Mutations at the interface of a nanobody and a cold shock domain

The target was a cold shock domain-containing protein from Rhodococcus rhodochrous, possibly one domain of the full protein: MTSRGVVRFWRREDGWGAIDCVQTPGGCWVHFSEVEIDGFRALDPGQEVDFEWQKPTGRVEGFAFMATQVRPVRAEHDR

The starting binder was a nanobody (VHH) of 113 residues: DVQLQASGGGSVQAGGSLRLSCVASQNLSSSWLMGWYRQVPGSQRERVALIDSDGTLYAGSVEGRFTISRDNAKNSIYLQMNNLKPEDSAVYYCRASFRKAYWGQGTQVTVSS

A model of the two together, with the target as the first chain:
Amino acid sequence: MTSRGVVRFWRREDGWGAIDCVQTPGGCWVHFSEVEIDGFRALDPGQEVDFEWQKPTGRVEGFAFMATQVRPVRAEHDR
Amino acid sequence: DVQLQASGGGSVQAGGSLRLSCVASQNLSSSWLMGWYRQVPGSQRERVALIDSDGTLYAGSVEGRFTISRDNAKNSIYLQMNNLKPEDSAVYYCRASFRKAYWGQGTQVTVSS
């Protein structure tokens, strides 16, 4: 199911960060390979995203949830 | 462990070109973030260029002059350096990261006036 969250931080040199969402308490880890944008795949703190997630048994960088299919929530412009 | 071997450094006159290569010891899929950094003695390493699957990001001081590229079949990345300036003189390091970062040894680039 698609969830909506806000990017907490992004590590440009390592290609990963975290998303905050009420459905993933404690935060959700996201790798650049799951970010669906054109060009260099990076997110920005405060950016809204739609995403899927999983809760595997292990943790990655202290996060219990792992994001997939992460898509920026784009503001529609008059163009 | 991933081992990275950088090469292609050398001495050139200002305005010249060099091409750096970095070969990984094992298959690095497009899910690895790779890049080039450089360091002048007494300073911190600075980011020069990054490449993910096929997207690129450059430091402002090299944009338009340097081009990073990736050949996954050869487990390699490259840095084409054109219109070199004396301030580009440094040891250049390649870096690869998925969760943990790995560094190459470095290759010296010296640009004379």

Residues are numbered sequentially along each chain, not by an antibody scheme. Every structure and effect reported here was computed rather than measured.

The site on the target combined an acidic loop (E13 and D14, next to R12), a largely aromatic stretch running from a strand into a helix (W29, H31, F32 and S33), and loops bearing G39, F40, R41 and V60. In the starting model, binder R47 and R95 formed salt bridges with target E13 and D14 respectively, with binder L33 and Y37 packed alongside. Binder L33, L50, D52 and L57 gathered around target F40, while binder S31 and F98 met target H31. Each design was made from the best one so far, called the baseline, which was at first the starting nanobody.

1. S31D/L57S was computed to be strongly negative for binding, and the baseline was kept. Binder S31 in CDR1 had made a backbone hydrogen bond to target H31, and L57 in CDR2 had rested against target F40. The mutant could not be placed with confidence, so the contacts did not explain the loss.

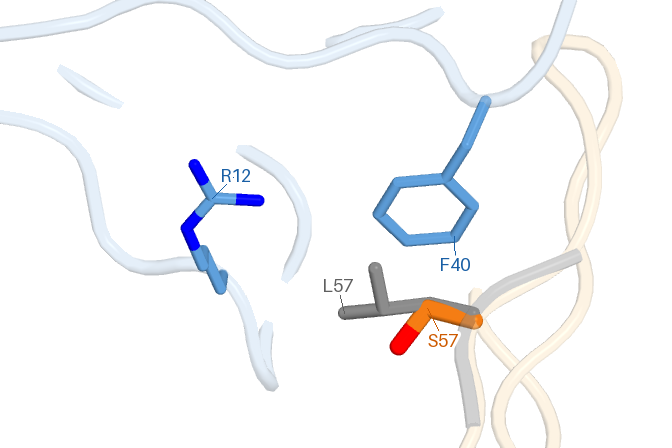
L57S is laid onto the earlier pose near target R12 and F40, with the old side chain gray, the new one orange and target residues blue. Each close-up shows one of several predicted models, with close polar atoms joined by dashes; the description keeps to bonds found in a majority of the models.

2. With S30K/S97T, the binder was expected to bind more tightly, and this design became the baseline. Binder position 30 in CDR1 only grazed target F32, before and after. In CDR3, T97 packed against target D14 where serine had made a hydrogen bond. Binder F98 gained a backbone hydrogen bond to target H31 and binder R99 reached target W29, although binder R95 stopped packing against target E13. Threonine's extra methyl group may have settled CDR3, but neither mutation was tested alone.

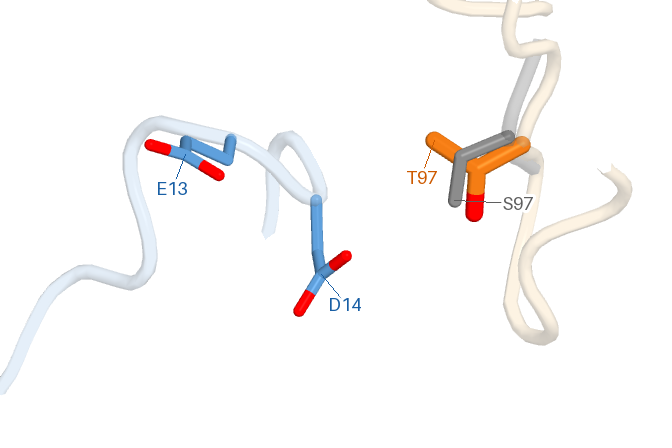
S97T is shown with target E13 and D14.

3. Swapping in D54G/F98Y/R99F/K100R left predicted binding about the same, and the mutations were not kept. In CDR2, G54 traded a slight contact with target R41 for a hydrogen bond between its backbone and that of target G39. In CDR3, Y98 extended from target H31 onto F32 and S33, F99 lay against target W29 and H31 instead of W29 and V60, and position 100 still made no lasting contact. Binder L33 and Y37 lost contacts with the acidic loop, which may have offset the gains.

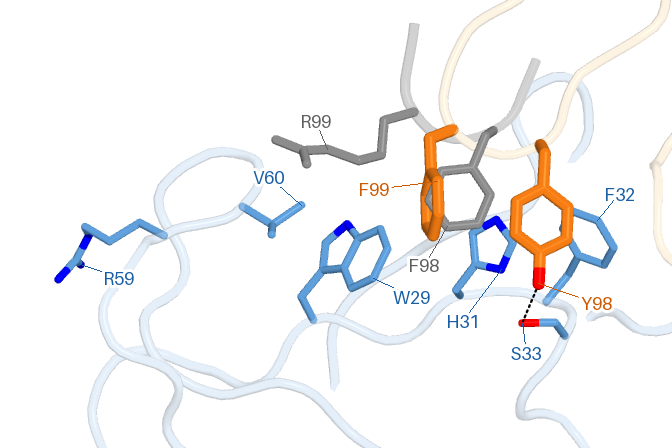
F98Y/R99F is shown with target W29, H31, F32, S33, R59 and V60.

4. Against the baseline, L33I/L57S was computed to be very unfavorable, and no reliable pose emerged. Binder L33 in CDR1 had spanned target E13, D14, F32 and F40, while L57 helped cover the last of these. Isoleucine branches closer to the backbone and may have fitted this junction poorly, though its effect could not be separated from that of L57S.

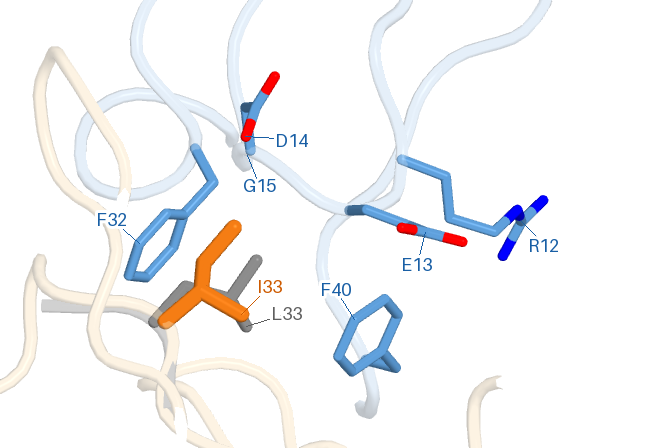
L33I is laid onto the earlier pose among target R12, E13, D14, G15, F32 and F40.

5. With S31V/F98S, the binder was expected to bind less tightly. V31 packed against target S33, which serine had only brushed. S98, however, lost the packing and backbone hydrogen bond that F98 had made with target H31, and framework Y37 lost a hydrogen bond to target E13. Removing the ring that lay against the histidine was a plausible cause.

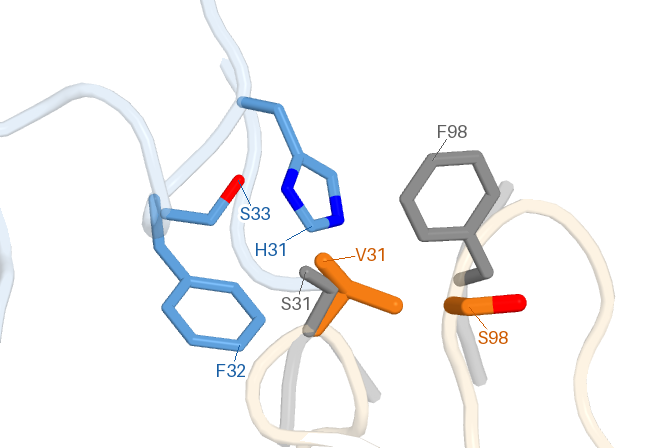
S31V/F98S is shown with target H31, F32 and S33.

6. Introducing L57F/F98Y gave a weaker predicted binder. F57 kept leucine's contact with target F40 and added one with target R12. Y98 still lay against target H31 but lacked the backbone hydrogen bond. Tyrosine had kept that bond in design 3, so the added hydroxyl alone was an unlikely explanation.

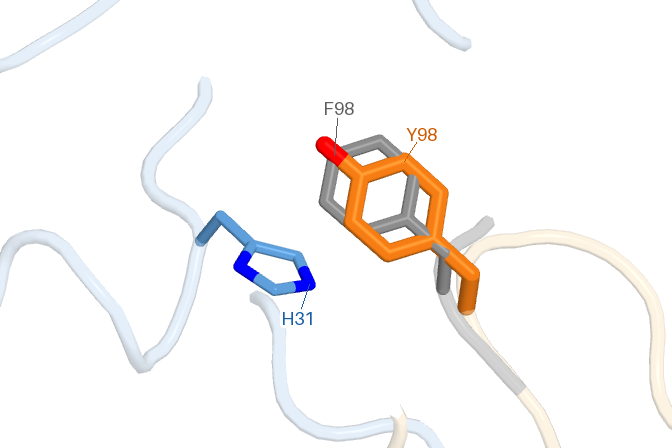
F98Y is shown with target H31.

7. The computed effect of L50D/R95L on binding was strongly negative, with no dependable pose. Binder L50 in CDR2 had packed against target F40, and R95 in CDR3 had bonded to the backbone of target E13 while pairing with D14. Placing a carboxylate beside an aromatic ring and removing a positive charge from beside an acidic loop could each have been costly.

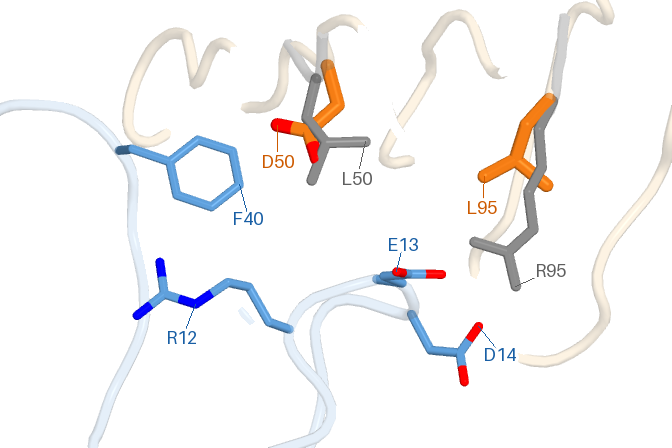
L50D/R95L is laid onto the earlier pose near target R12, E13, D14 and F40.

8. With S31V/W32T/L33D/R95K, the binder was expected to bind far less tightly, and its placement was uncertain. Binder S31 and W32 had touched the target only lightly, whereas L33 and R95 were central. Aspartate at 33 would probably be repelled by target E13 and D14, and lysine at 95, though still positive, cannot reproduce arginine's spread of hydrogen bonds.

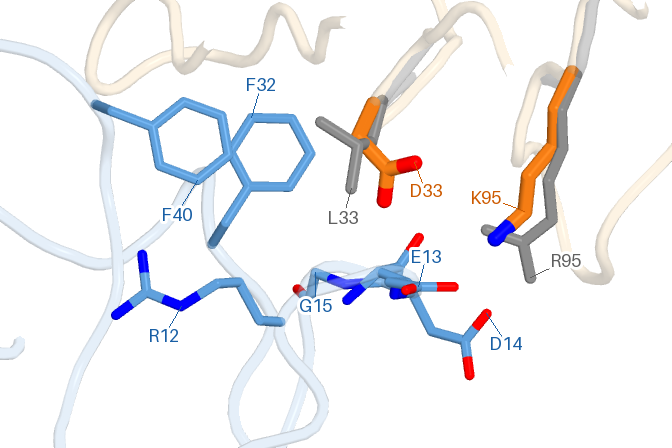
L33D/R95K is laid onto the earlier pose among target R12, E13, D14, G15, F32 and F40.

9. Swapping in K30L/L57I produced a much weaker predicted binder that could not be confidently positioned. Binder K30 had only skimmed target F32, and L57 had lain against target F40. One mutation removed a charge and the other moved a branch point, but the earlier contacts did not account for so large a loss.

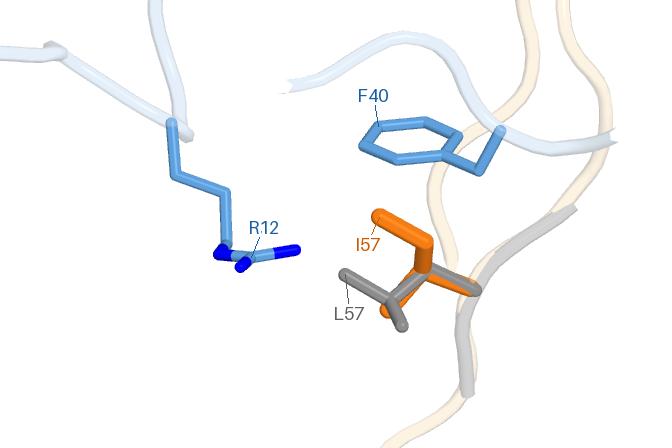
L57I is laid onto the earlier pose near target R12 and F40.

10. D54L/T56D was computed to be very unfavorable for binding and yielded no trustworthy pose. These CDR2 residues had made only glancing contacts, D54 with target R41 and T56 with target F40. The mutations may have disturbed the shape of the loop, although the contacts offered no direct explanation.

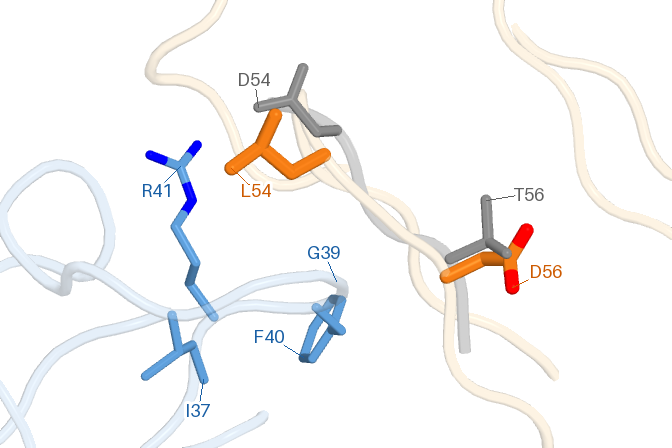
D54L/T56D is shown with target I37, G39, F40 and R41.

11. With S31P/L57Y/F98Y/R99K, much looser binding was expected, and the pose was unresolved. Binder S31 and F98 had flanked target H31, L57 had met target F40, and R99 had lain across target W29 and V60. Proline might have constrained CDR1 and tyrosine might have crowded position 57, but no single cause could be assigned.

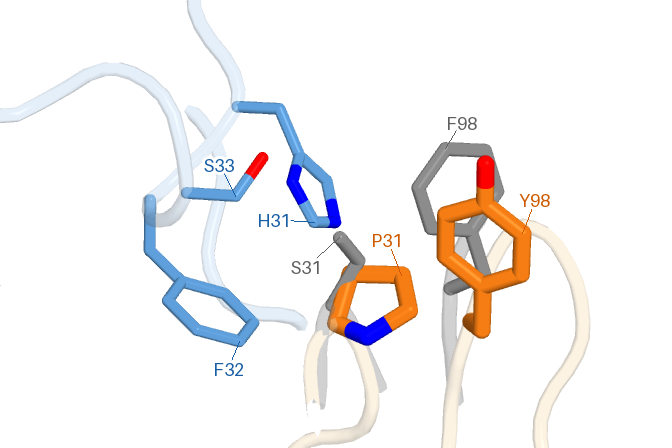
S31P/F98Y is shown with target H31, F32 and S33.

12. Introducing W32F/G55Y/R95Y/R99F made a far weaker predicted binder, without a reliable placement. Binder W32 had only brushed target F32, as G55 in CDR2 had target G39 and F40, while R99 had packed against target W29 and V60. Tyrosine at 95 could not preserve the salt bridge to target D14, a likely cost, though the added bulk at 55 may also have mattered.

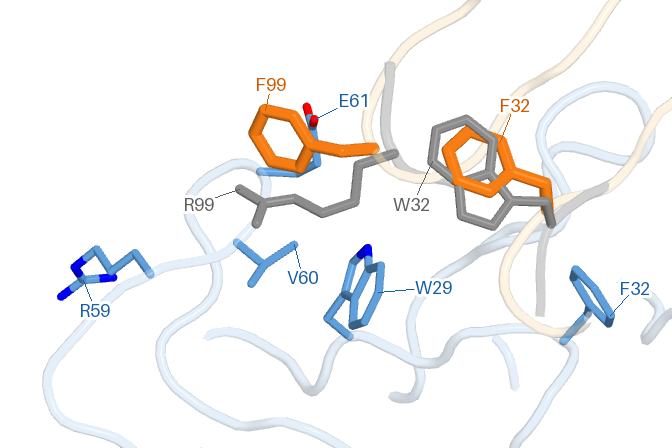
W32F/R99F is laid onto the earlier pose near target W29, F32, R59, V60 and E61.

13. S31D/W32F/D54Y/L57S was computed to be positive for binding and became the baseline, retaining S30K/S97T. D31 turned a light touch into packing and a backbone hydrogen bond with target H31, while binder position 32 remained marginal. Y54 lay against target F32 and R41, surfaces well suited to an aromatic ring, where aspartate had hardly reached the arginine. S57 kept contact with target F40 and hydrogen bonded to target R12, which now also met binder L50 and came close to the like charge of binder R47. Binder Y37 and F98 lost their hydrogen bonds to the target, and L33 no longer packed against target F32. Because S31D/L57S had fared very poorly in design 1, its effect appeared to depend on the accompanying mutations.

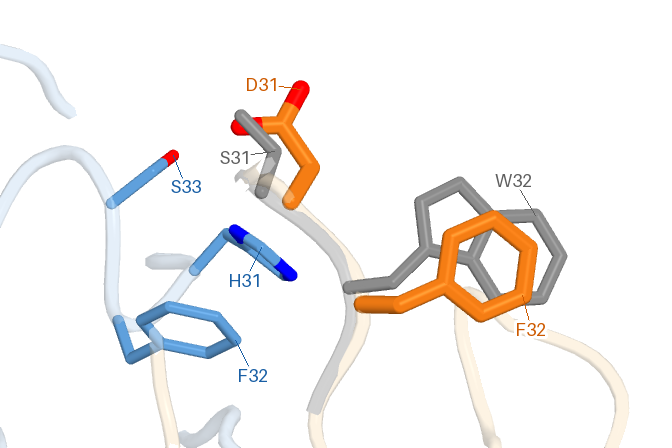
S31D/W32F is shown with target H31, F32 and S33.

14. With L50Y/D52E in CDR2, the binder was expected to bind far less tightly than the new baseline. Both larger side chains kept their earlier contacts, with Y50 also reaching target E13 and E52 adding packing against target R41. However, binder Y37 lost its packing and R47 its salt bridge with target E13, and binder S57 lost its hydrogen bond to target R12. The extra bulk seemed to displace more useful interactions than it supplied.

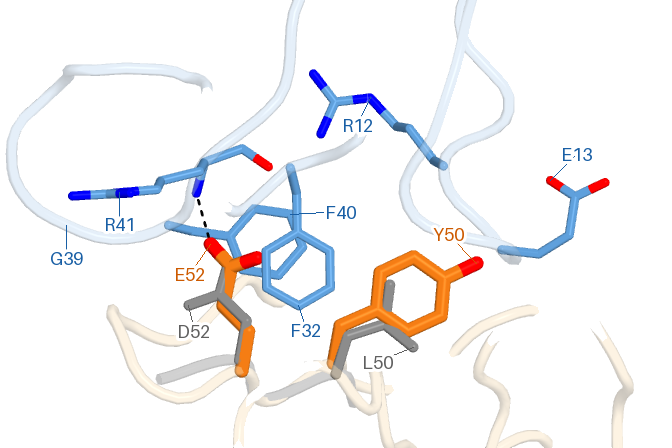
L50Y/D52E is shown with target R12, E13, F32, G39, F40 and R41.

15. Swapping in F32G/G55Y left a much weaker predicted binder with no settled pose. Binder F32 had only grazed the target's own F32, and binder G55 had sat at the edge of target G39 and F40. Such slight contacts explained little, but adding a glycine to CDR1 and removing one from CDR2 could have altered either loop's conformation.

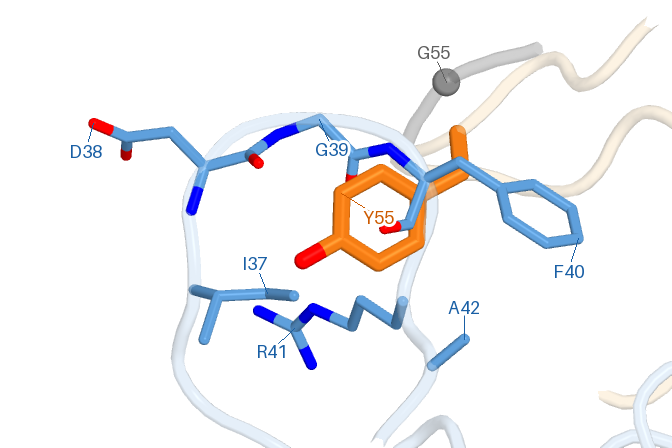
G55Y is laid onto the earlier pose near target I37, D38, G39, F40, R41 and A42.

16. The computed effect of L50I/S57Y/F98R/R99S was strongly negative, and the complex could not be modelled confidently. Binder L50 and S57 had both engaged target R12 and F40, F98 had packed against target H31, and R99 was by now peripheral. Tyrosine probably could not reproduce serine's short hydrogen-bonding reach, and the ring at 98 was lost as well.

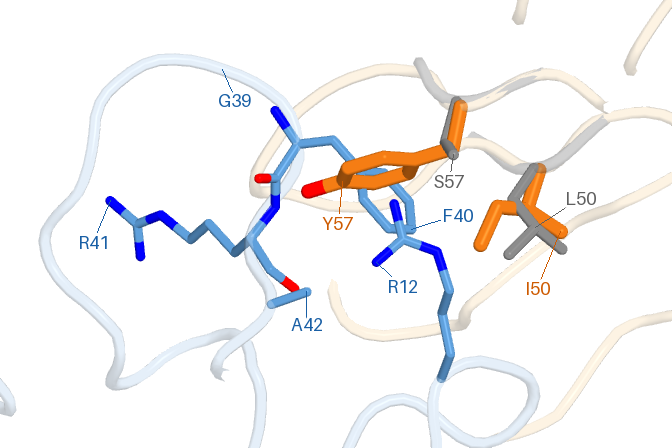
L50I/S57Y is laid onto the earlier pose near target R12, G39, F40, R41 and A42.

17. With L33W/L50I, far looser binding was expected, and no pose was convincing. Both leucines had lain against target F40, with L33 also meeting target E13 and D14 and L50 meeting target R12. A bulky indole and a differently branched side chain preserved hydrophobicity, which suggested that shape also mattered here.

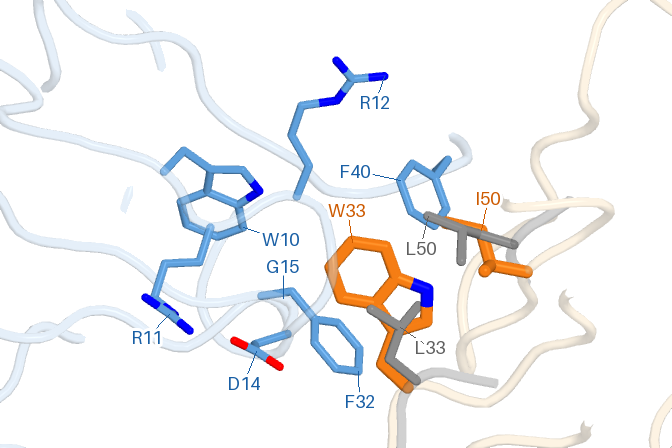
L33W/L50I is shown with target W10, R11, R12, D14, G15, F32 and F40.

18. Introducing G55M/S57Q gave a much weaker predicted binder of uncertain orientation. Binder G55 had skirted target G39 and F40, and S57 had bonded to target R12 while touching target F40. Glutamine can also form hydrogen bonds, but the longer side chains may not have fitted where CDR2 approached the target.

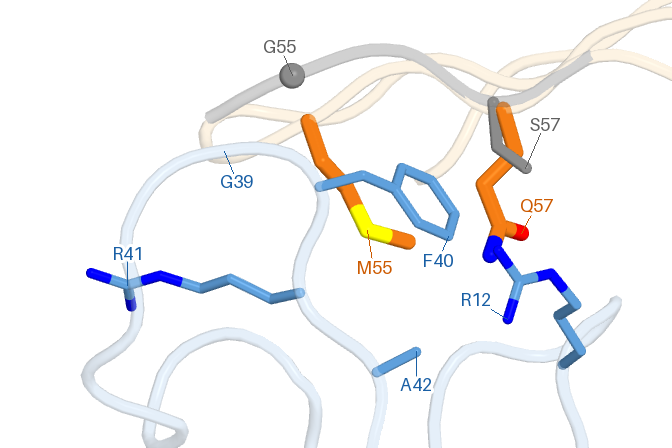
G55M/S57Q is laid onto the earlier pose near target R12, G39, F40, R41 and A42.

19. Y54S/S57L was computed to be strongly negative for binding. S54 replaced tyrosine's packing against target F32 and R41 with hydrogen bonds to target R41 and the G39 backbone. L57 packed against target R12 and F40 without serine's hydrogen bond. Binder D31 also lost its hold on target H31, and binder L50 its packing against target R12. This suggested that Y54, S57 or both supported the wider interface.

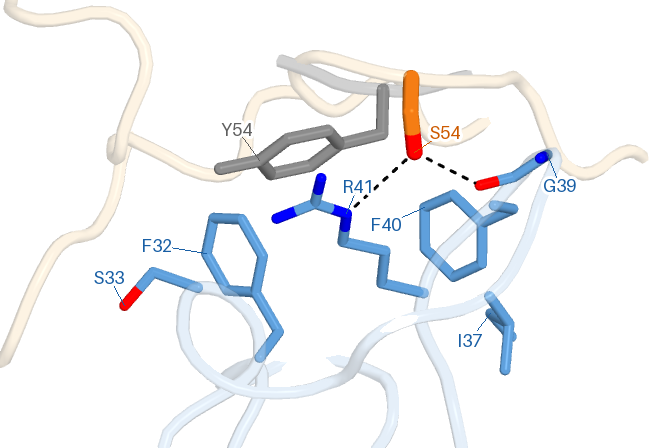
Y54S is shown with target F32, S33, I37, G39, F40 and R41.

The best design overall was design 13, carrying S30K/S31D/W32F/D54Y/L57S/S97T. It was predicted to bind far better than the starting nanobody, with moderate confidence in the modelled interface.

Its sequence was: DVQLQASGGGSVQAGGSLRLSCVASQNLSKDFLMGWYRQVPGSQRERVALIDSYGTSYAGSVEGRFTISRDNAKNSIYLQMNNLKPEDSAVYYCRATFRKAYWGQGTQVTVSS

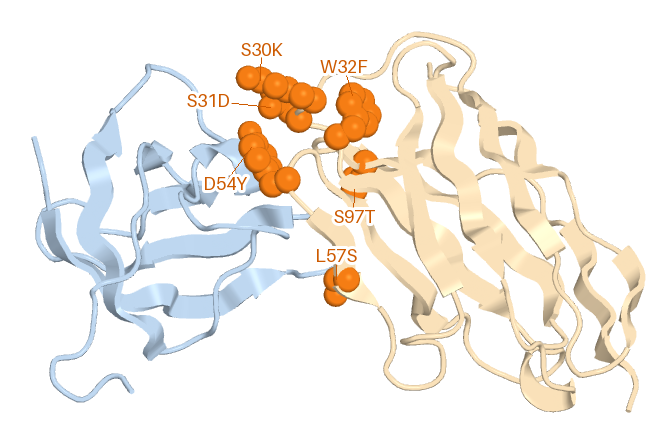
The whole final complex is shown with the target pale blue, the binder pale orange and the side chains that differ from the start as orange spheres.

Taken together, the predictions favored a binder that met the target's acidic E13 and D14 with arginines at 47 and 95, supported by Y37 and T97. Around target F40 they favored leucines at 33 and 50, with a short aspartate at 52 bonding to the backbone of target R41. An aromatic side chain at 54 against target F32 and R41 was favored in combination with a small polar one at 57 toward target R12, while target H31 was best served by aspartate at 31 and phenylalanine at 98. Since mutations always came in groups, these preferences remain inferences about combinations. The predictions disfavored designs that replaced binder R95, changed the charge or shape of the leucines at 33 and 50, put a large side chain in place of G55, enlarged position 57, or removed the ring at 98.